# Nanobody mutations against an AMP-binding enzyme C-terminal domain

The target is a bacterial protein containing an AMP-binding enzyme C-terminal domain, and the sequence used may cover only one domain.

Target sequence: MVGRRATDLIKCGGFKIGAGEIETCLLEHPDVAEVAVVGEPDDDLGERIVAFVVARDPARPPPAEQLVDLVARALAPHKRPRDVRFVEALPRNAMGKVIKARLSRP

Starting nanobody (VHH): QVQLVESGGGLVRPGGSLRLSCAASGSSVSNYIMGWYRQAPGKQRELVARIYLTGSPDYADSVKGRFTISRDNAKNAVYLQMNSLKPEDTAVYYCNAELYTSPGAEYWGQGTQVTVSS

The predicted pose of the binder on its target:
């Protein structure tokens, strides 16, 4: 269940979905080291859920479909990422916080 | 390090169109926030368009609705489609790449001239 982080909401398919809830779910996967979840404008959904994932072993990332299925089963089908992007690092400020505005238009 | 080469500039009449290309080498454009900037004589360089890792574009108000930025990761290139050109669009256009993990880590092309004149 998403907490009270209103600035981290994704409006997908008529639902308000917390990015943090999806991030927490994906971080339970043993092959995921870091994750950032953002919303991206989408003609059909309003916003689609995009997950940027840093794999624990860059040479052997988990299959994207496996991560999508994990979220669908553990949370709900409508909360699943529609796009999973493996990246080498997440952009962070001096405090260590992920700067999502460097992945998607703010 | 990424190297950027712009092409597609030229002379065009008001109302005309041009397509600018930015070919990248040495690194993948997929790791950069890519952009187009322009500088007219005696003026400061200004942002024209920017495209983020998700593919979301951002535009200067003066070009919104007339210009379209796009990225082709397979061709390692970025494009600027410029329609309904006006004399005030006359400038040298520069391709820019900013590494998404490192604010201020920017790379620039040498520019391509666009001239919109009767």
């Amino acid at each position: 269940m998403v907490g009270r982080r209103a600035t981290d909401l994704i409006k997908c398919g008529g639902f308000k979905i917390g990015a943090g809830e999806i991030e927490t779910c994906l971080l339970e996967h043993p092959d995921v080291a870091e994750v950032a979840v953002v919303g991206e404008p989408d003609d059909d959904l309003g916003e689609r859920i995009v997950a940027f994932v840093v794999a624990r072993d860059p040479a052997r990332p988990p299959p994207a479909e496996q991560l999508v299925d994990l979220v669908a089963r553990a949370l709900a089908p409508h909360k699943r990422p529609r796009d999973v992007r493996f990246v080498e690092a997440l952009p962070r400020n001096a405090m260590g916080k992920v700067i999502k505005a460097r992945l998607s238009r703010p | 390090q990424v190297q950027l080469v712009e092409s597609g500039g030229g002379l065009v009449r008001p109302g005309g169109s041009l397509r600018l290309s930015c070919a990248a080498s040495g690194s993948s454009v997929s790791n950069y926030i890519m952009g187009w900037y322009r500088q007219a004589p005696g003026k400061q360089r200004e942002l024209v368009a920017r495209i983020y890792l998700t593919g979301s574009p951002d535009y200067a108000d003066s070009v919104k609705g007339r210009f379209t930025i796009s990225r082709d990761n397979a061709k390692n290139a970025v494009y600027l489609q410029m329609n309904s050109l006006k004399p005030e669009d006359t400038a040298v256009y520069y391709c820019n790449a900013e590494l998404y993990t490192s604010p201020g880590a920017e790379y620039w092309g040498q520019g391509t001239q666009v001239t919109v004149s009767s």

Numbering is sequential along each chain and follows no antibody scheme. The site on the target includes strand residues E40, P41, F52 and R85, a loop around A89 and P91, helical residues R102 and L103, and the tail from S104 to P106.

All structures and binding outcomes here are computed predictions, not measurements. Each round mutates the best nanobody so far, called the template, and is compared with it.

## CDR2 and CDR3 around target L103

Round 1 combines L53T with Y100R, and the predicted effect is strongly negative. Binder L53, in CDR2, rests against target F52 and L103, while Y100, in CDR3, covers target A89, P91 and L103. The variant cannot be placed reliably, so its contacts are unknown, but a small polar residue and a charged one probably suit this nonpolar surface poorly.

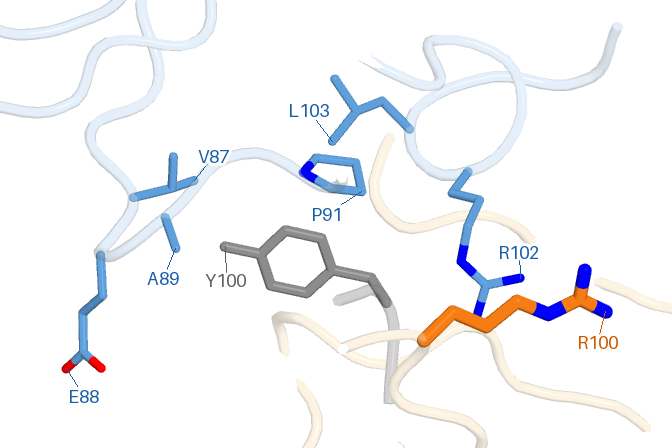
Y100R overlaid on the template pose, with the old side chain gray, the new one orange, and target residues including A89, P91 and L103 blue. The close-ups each come from a single predicted structure, whose polar contacts are dashed; the text follows the consensus of the predictions, so the two can differ.

In round 2, G55S and T101E give a large predicted loss. Binder G55 in CDR2 only grazes target E40, and T101 in CDR3 leans on target A89. Glutamate may be unwelcome beside that small nonpolar residue, although no dependable pose is available to show it.

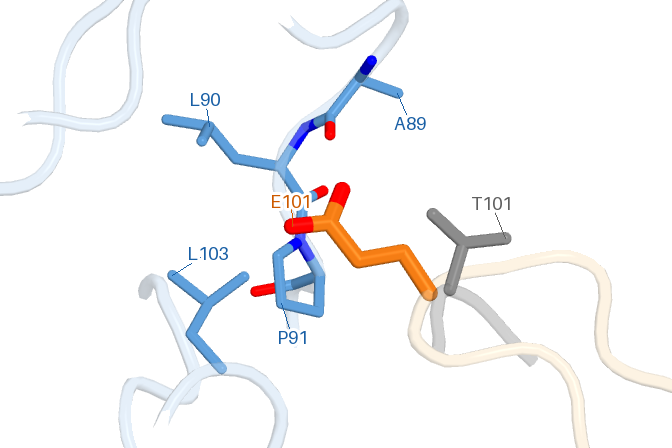
T101E on the template pose, near target A89, P91 and L103.

Round 3, with D58Y and Y100F, ranks far lower. Binder D58 lies against target R105, and Y100 hydrogen-bonds to the backbone of target A89. The new geometry is uncertain. Removing an acid beside arginine could be costly, as could removing the tyrosine hydroxyl, the likely donor in that bond.

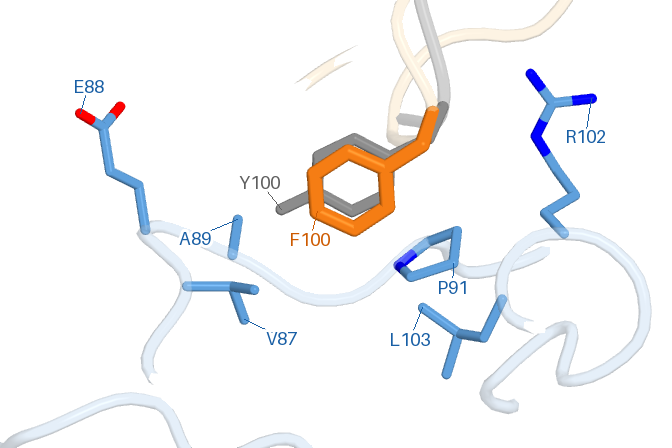
Y100F beside target A89, P91, R102 and L103.

Round 4 introduces L53I and Y100W, which are predicted to weaken binding greatly. Both original residues meet target L103, and both replacements are hydrophobic, yet no convincing complex forms in the model. Shape may therefore matter, since isoleucine branches closer to the backbone and tryptophan needs more room.

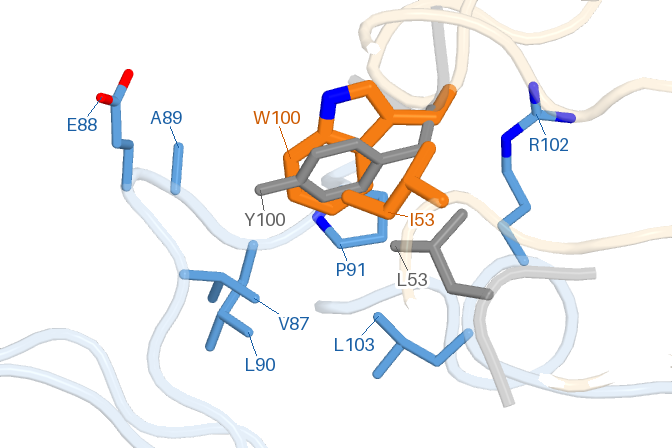
Y100W and L53I with target A89, P91, R102 and L103.

## CDR2 along the target's tail

Round 5 pairs Y52L with D58G and yields a much poorer predicted binder. Binder Y52 lies along target S104, R105 and P106, with D58 also supporting the arginine. The variant's placement is unresolved, but losing both an aromatic face and an acid plausibly leaves the tail with little to rest on.

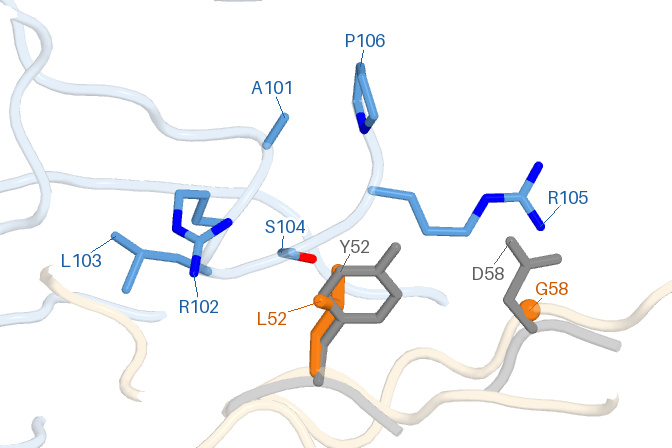
Y52L and D58G beside target S104, R105 and P106.

For S30Y with S56R in round 6, the predicted effect is negative. Binder S30 in CDR1 scarcely reaches target R85, whereas S56 hydrogen-bonds to target E40 and contacts target R105. Arginine could pair with the glutamate, but it could also crowd and repel the target arginine. No trustworthy pose settles the question.

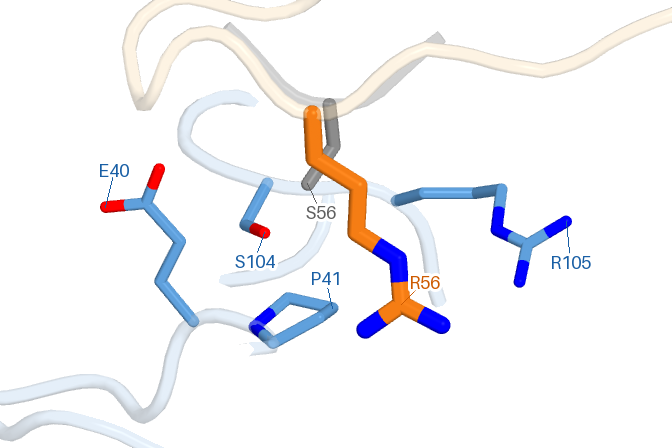
S56R among target E40, P41, S104 and R105.

## The loops around target R102 and R105

Round 7 tests L53I and P103E, a large predicted loss. In the template, L53 shares a backbone-to-backbone hydrogen bond with target L103, and binder P103 sits against target R102. The variant has no clear pose. Isoleucine might disturb the backbone pairing, or losing proline might loosen CDR3.

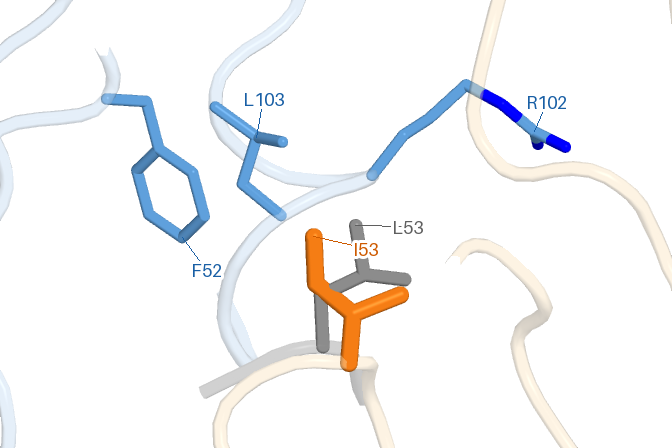
L53I on the template pose, with target F52, R102 and L103.

With E98Y and Y100R, round 8 ranks far lower. Binder E98 forms a salt bridge with target R102, which the Y100 backbone also engages. The new contacts cannot be assigned, but removing a negative charge and adding a positive one probably makes CDR3 less hospitable to that arginine.

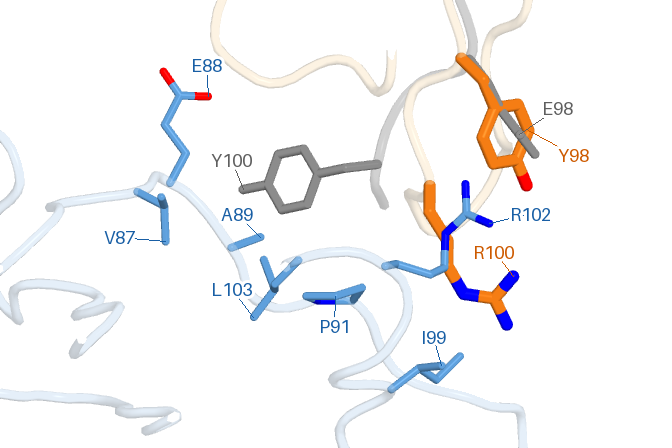
Y100R and E98Y on the template pose, near target A89, P91 and R102.

In round 9, P57Q and L99Y are predicted to strengthen binding, and both enter the template. Like the proline, Q57 only brushes target R105, and Y99 keeps the leucine's backbone hydrogen bond to target R102. Elsewhere, binder S56 gains hydrogen bonds to target S104 and the R105 backbone, while binder Y52 and P103 lose their packing against target P106 and R102, respectively. The mutated residues' own contacts do not explain the gain, which may come from the loops settling differently.

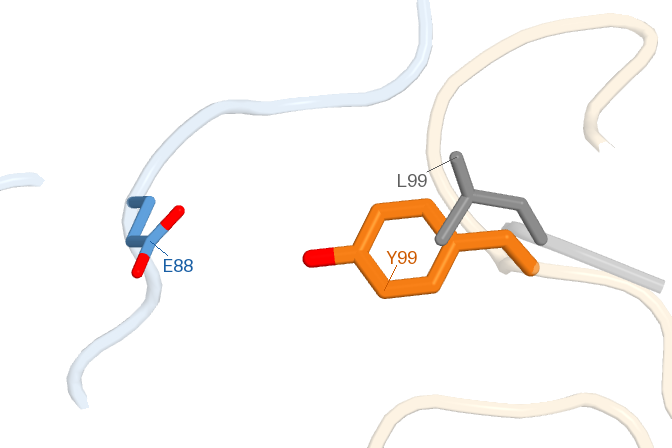
L99Y shown with target E88.

Round 10 applies Y52K and S56G to this new template, with a strongly negative predicted effect. Binder Y52 and S56 both contact target S104 and R105, the serine partly through its new hydrogen bonds. Although the resulting arrangement is unclear, lysine brings like charge near the arginine, and glycine has no hydroxyl to offer.

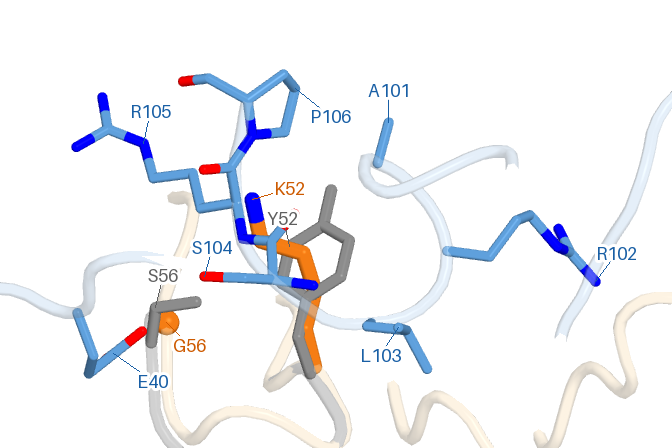
Y52K and S56G on the template pose, near target E40, S104 and R105.

The round 11 variant, I33Q with Y100D, is a far poorer predicted binder. Binder I33 in CDR1 presses against target R102, and Y100 now covers target V87 as well as A89, P91 and L103. No reliable pose emerges. Both mutations remove nonpolar surface, and aspartate would probably be costly to bury here.

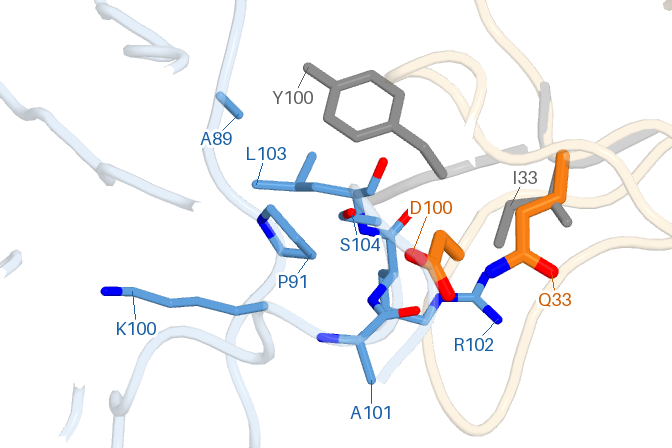
Y100D and I33Q on the template pose, with target A89, P91, R102 and L103.

## The target's strands and neighbouring helix

Round 12 brings L53P and G55L, and ranks far lower. Proline lacks the amide hydrogen that binder L53 may use to pair with target L103, while leucine adds nonpolar bulk where G55 skims target E40. Either could disrupt CDR2, though the model gives no firm placement.

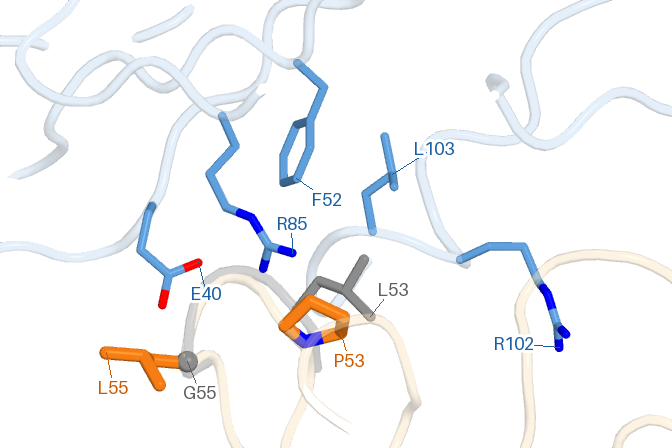
L53P and G55L on the template pose, near target E40, F52 and L103.

In round 13, S30L and E98I produce a large predicted loss. Binder L30 retains the serine's backbone hydrogen bond to target R85. By contrast, I98 hardly reaches target R102, where E98 supplies packing and a salt bridge. The missing charge pair is the likeliest cause.

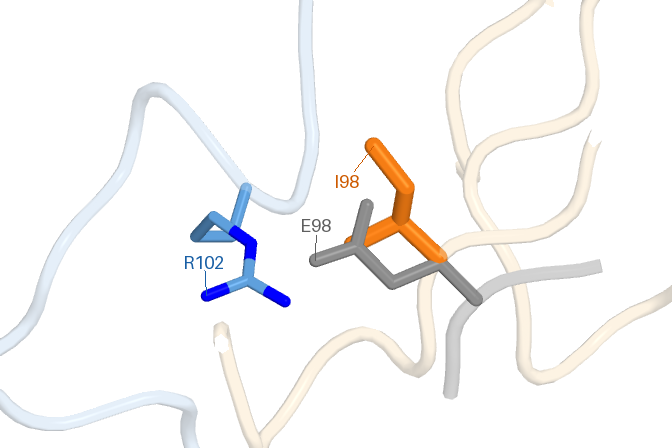
E98I beside target R102.

Round 14 combines L53I with Y100I and is predicted to weaken binding sharply. The template's leucine and tyrosine both meet target L103, but the two isoleucines cannot be positioned with confidence. As in round 4, hydrophobic character alone seems insufficient. Isoleucine lacks the reach, flat ring and hydroxyl of tyrosine.

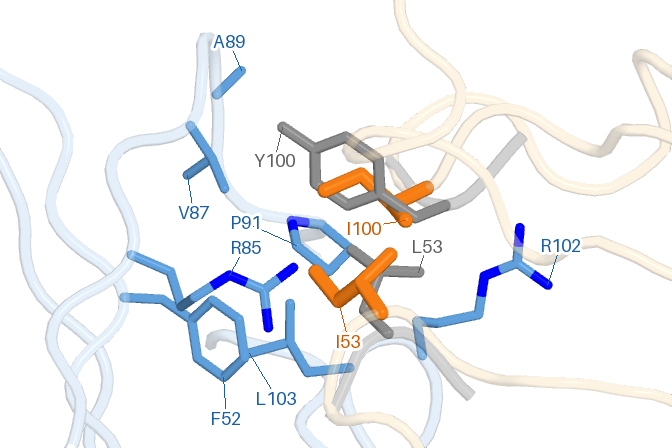
Y100I and L53I with target F52, A89, P91 and L103.

## The edges near target E40 and R92

Round 15 combines G55S with P103K and gives a large predicted gain, so both mutations are carried forward. Where glycine makes only glancing contact, S55 hydrogen-bonds to target E40 through both backbone and side chain. A small hydroxyl donor suits this carboxylate. Binder K103 has no persistent target contact, and the proline it replaces is only marginally in touch with target R102.

Binder S56 also gains packing against target P41, and binder S102 bonds to the backbone of target R92, while binder T54 and S56 each lose a hydrogen bond to target E40. The serine offers the most direct explanation, but G55S is also part of the round 2 loss, so its partner mutation or the template evidently matters.

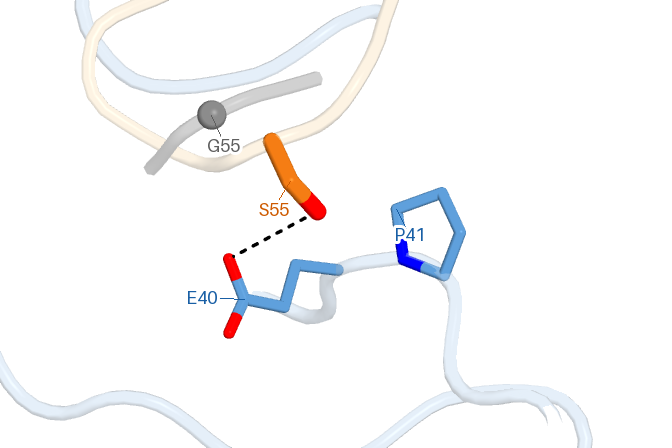
G55S beside target E40 and P41.

For round 16, E98D and T101Q have a strongly negative predicted effect. Both original residues hold target R102, E98 by its salt bridge and T101 through its backbone. The variant's pose is uncertain. Aspartate keeps the charge but may fall short of the arginine, and the longer glutamine may unsettle the loop.

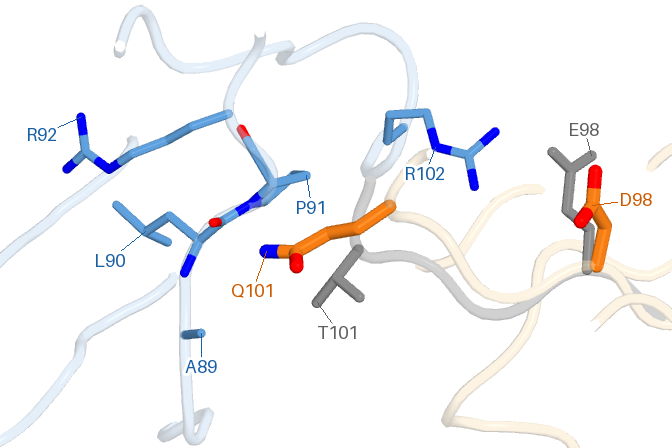
T101Q and E98D on the template pose, near target A89, R92 and R102.

Round 17, with T54S and Y100D, ranks far lower. Binder T54 fits against target E40, F52 and S104, and Y100 still covers the patch around target P91. No secure pose shows the new contacts. Serine gives up a methyl group, but replacing the aromatic ring with a charge, as in round 11, may be the greater cost.

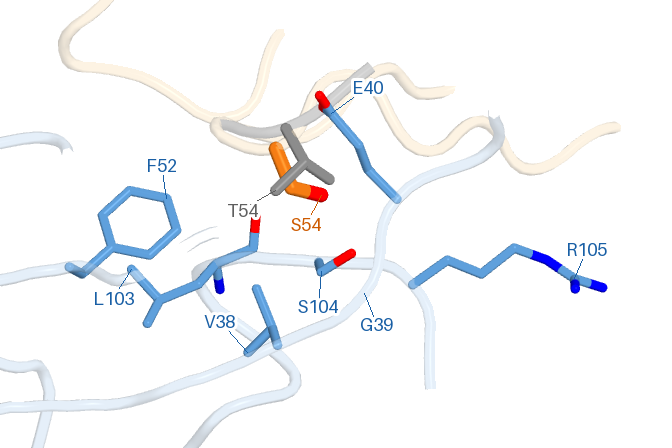
T54S on the template pose, among target E40, F52, L103 and S104.

## The interface as a whole

The best design is the round 15 variant, which carries G55S, P57Q, L99Y and P103K. It ranks far higher than the starting nanobody, and its interface is modelled with confidence.

Final sequence: QVQLVESGGGLVRPGGSLRLSCAASGSSVSNYIMGWYRQAPGKQRELVARIYLTSSQDYADSVKGRFTISRDNAKNAVYLQMNSLKPEDTAVYYCNAEYYTSKGAEYWGQGTQVTVSS

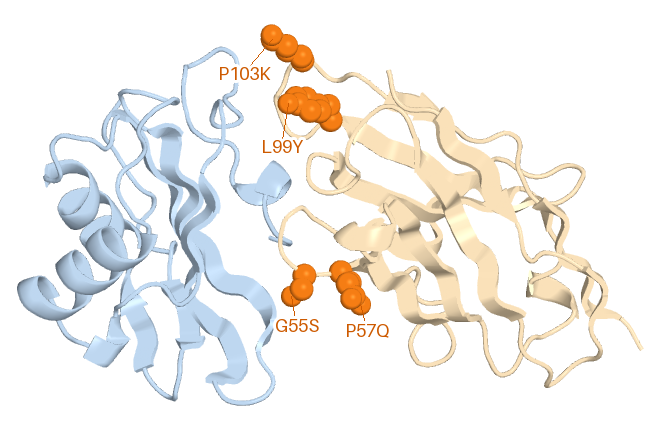
The final complex, with the target pale blue, the binder pale orange and side chains that differ from the start as orange spheres.

Because every mutation is tested with a partner, preferences at single positions remain inferences. The predictions favor a closely fitted nonpolar centre, with binder L53 against target F52 and L103, and binder Y100 across target A89, P91 and L103. They also favor a full-length glutamate at binder position 98 to pair with target R102, with nonpolar I33 alongside.

In CDR2, the favored pattern is small hydroxyl residues at 54 to 56 facing target E40 and S104, flanked by aromatic Y52 and acidic D58, which forms a salt bridge with target R105 in the final model. Binder positions 57 and 99 bond through their backbones and accept glutamine and tyrosine, while position 103 accepts lysine. The predictions argue against charge in the nonpolar centre, removal of the acids facing target arginines, and even conservative replacement of binder L53, E98 or Y100.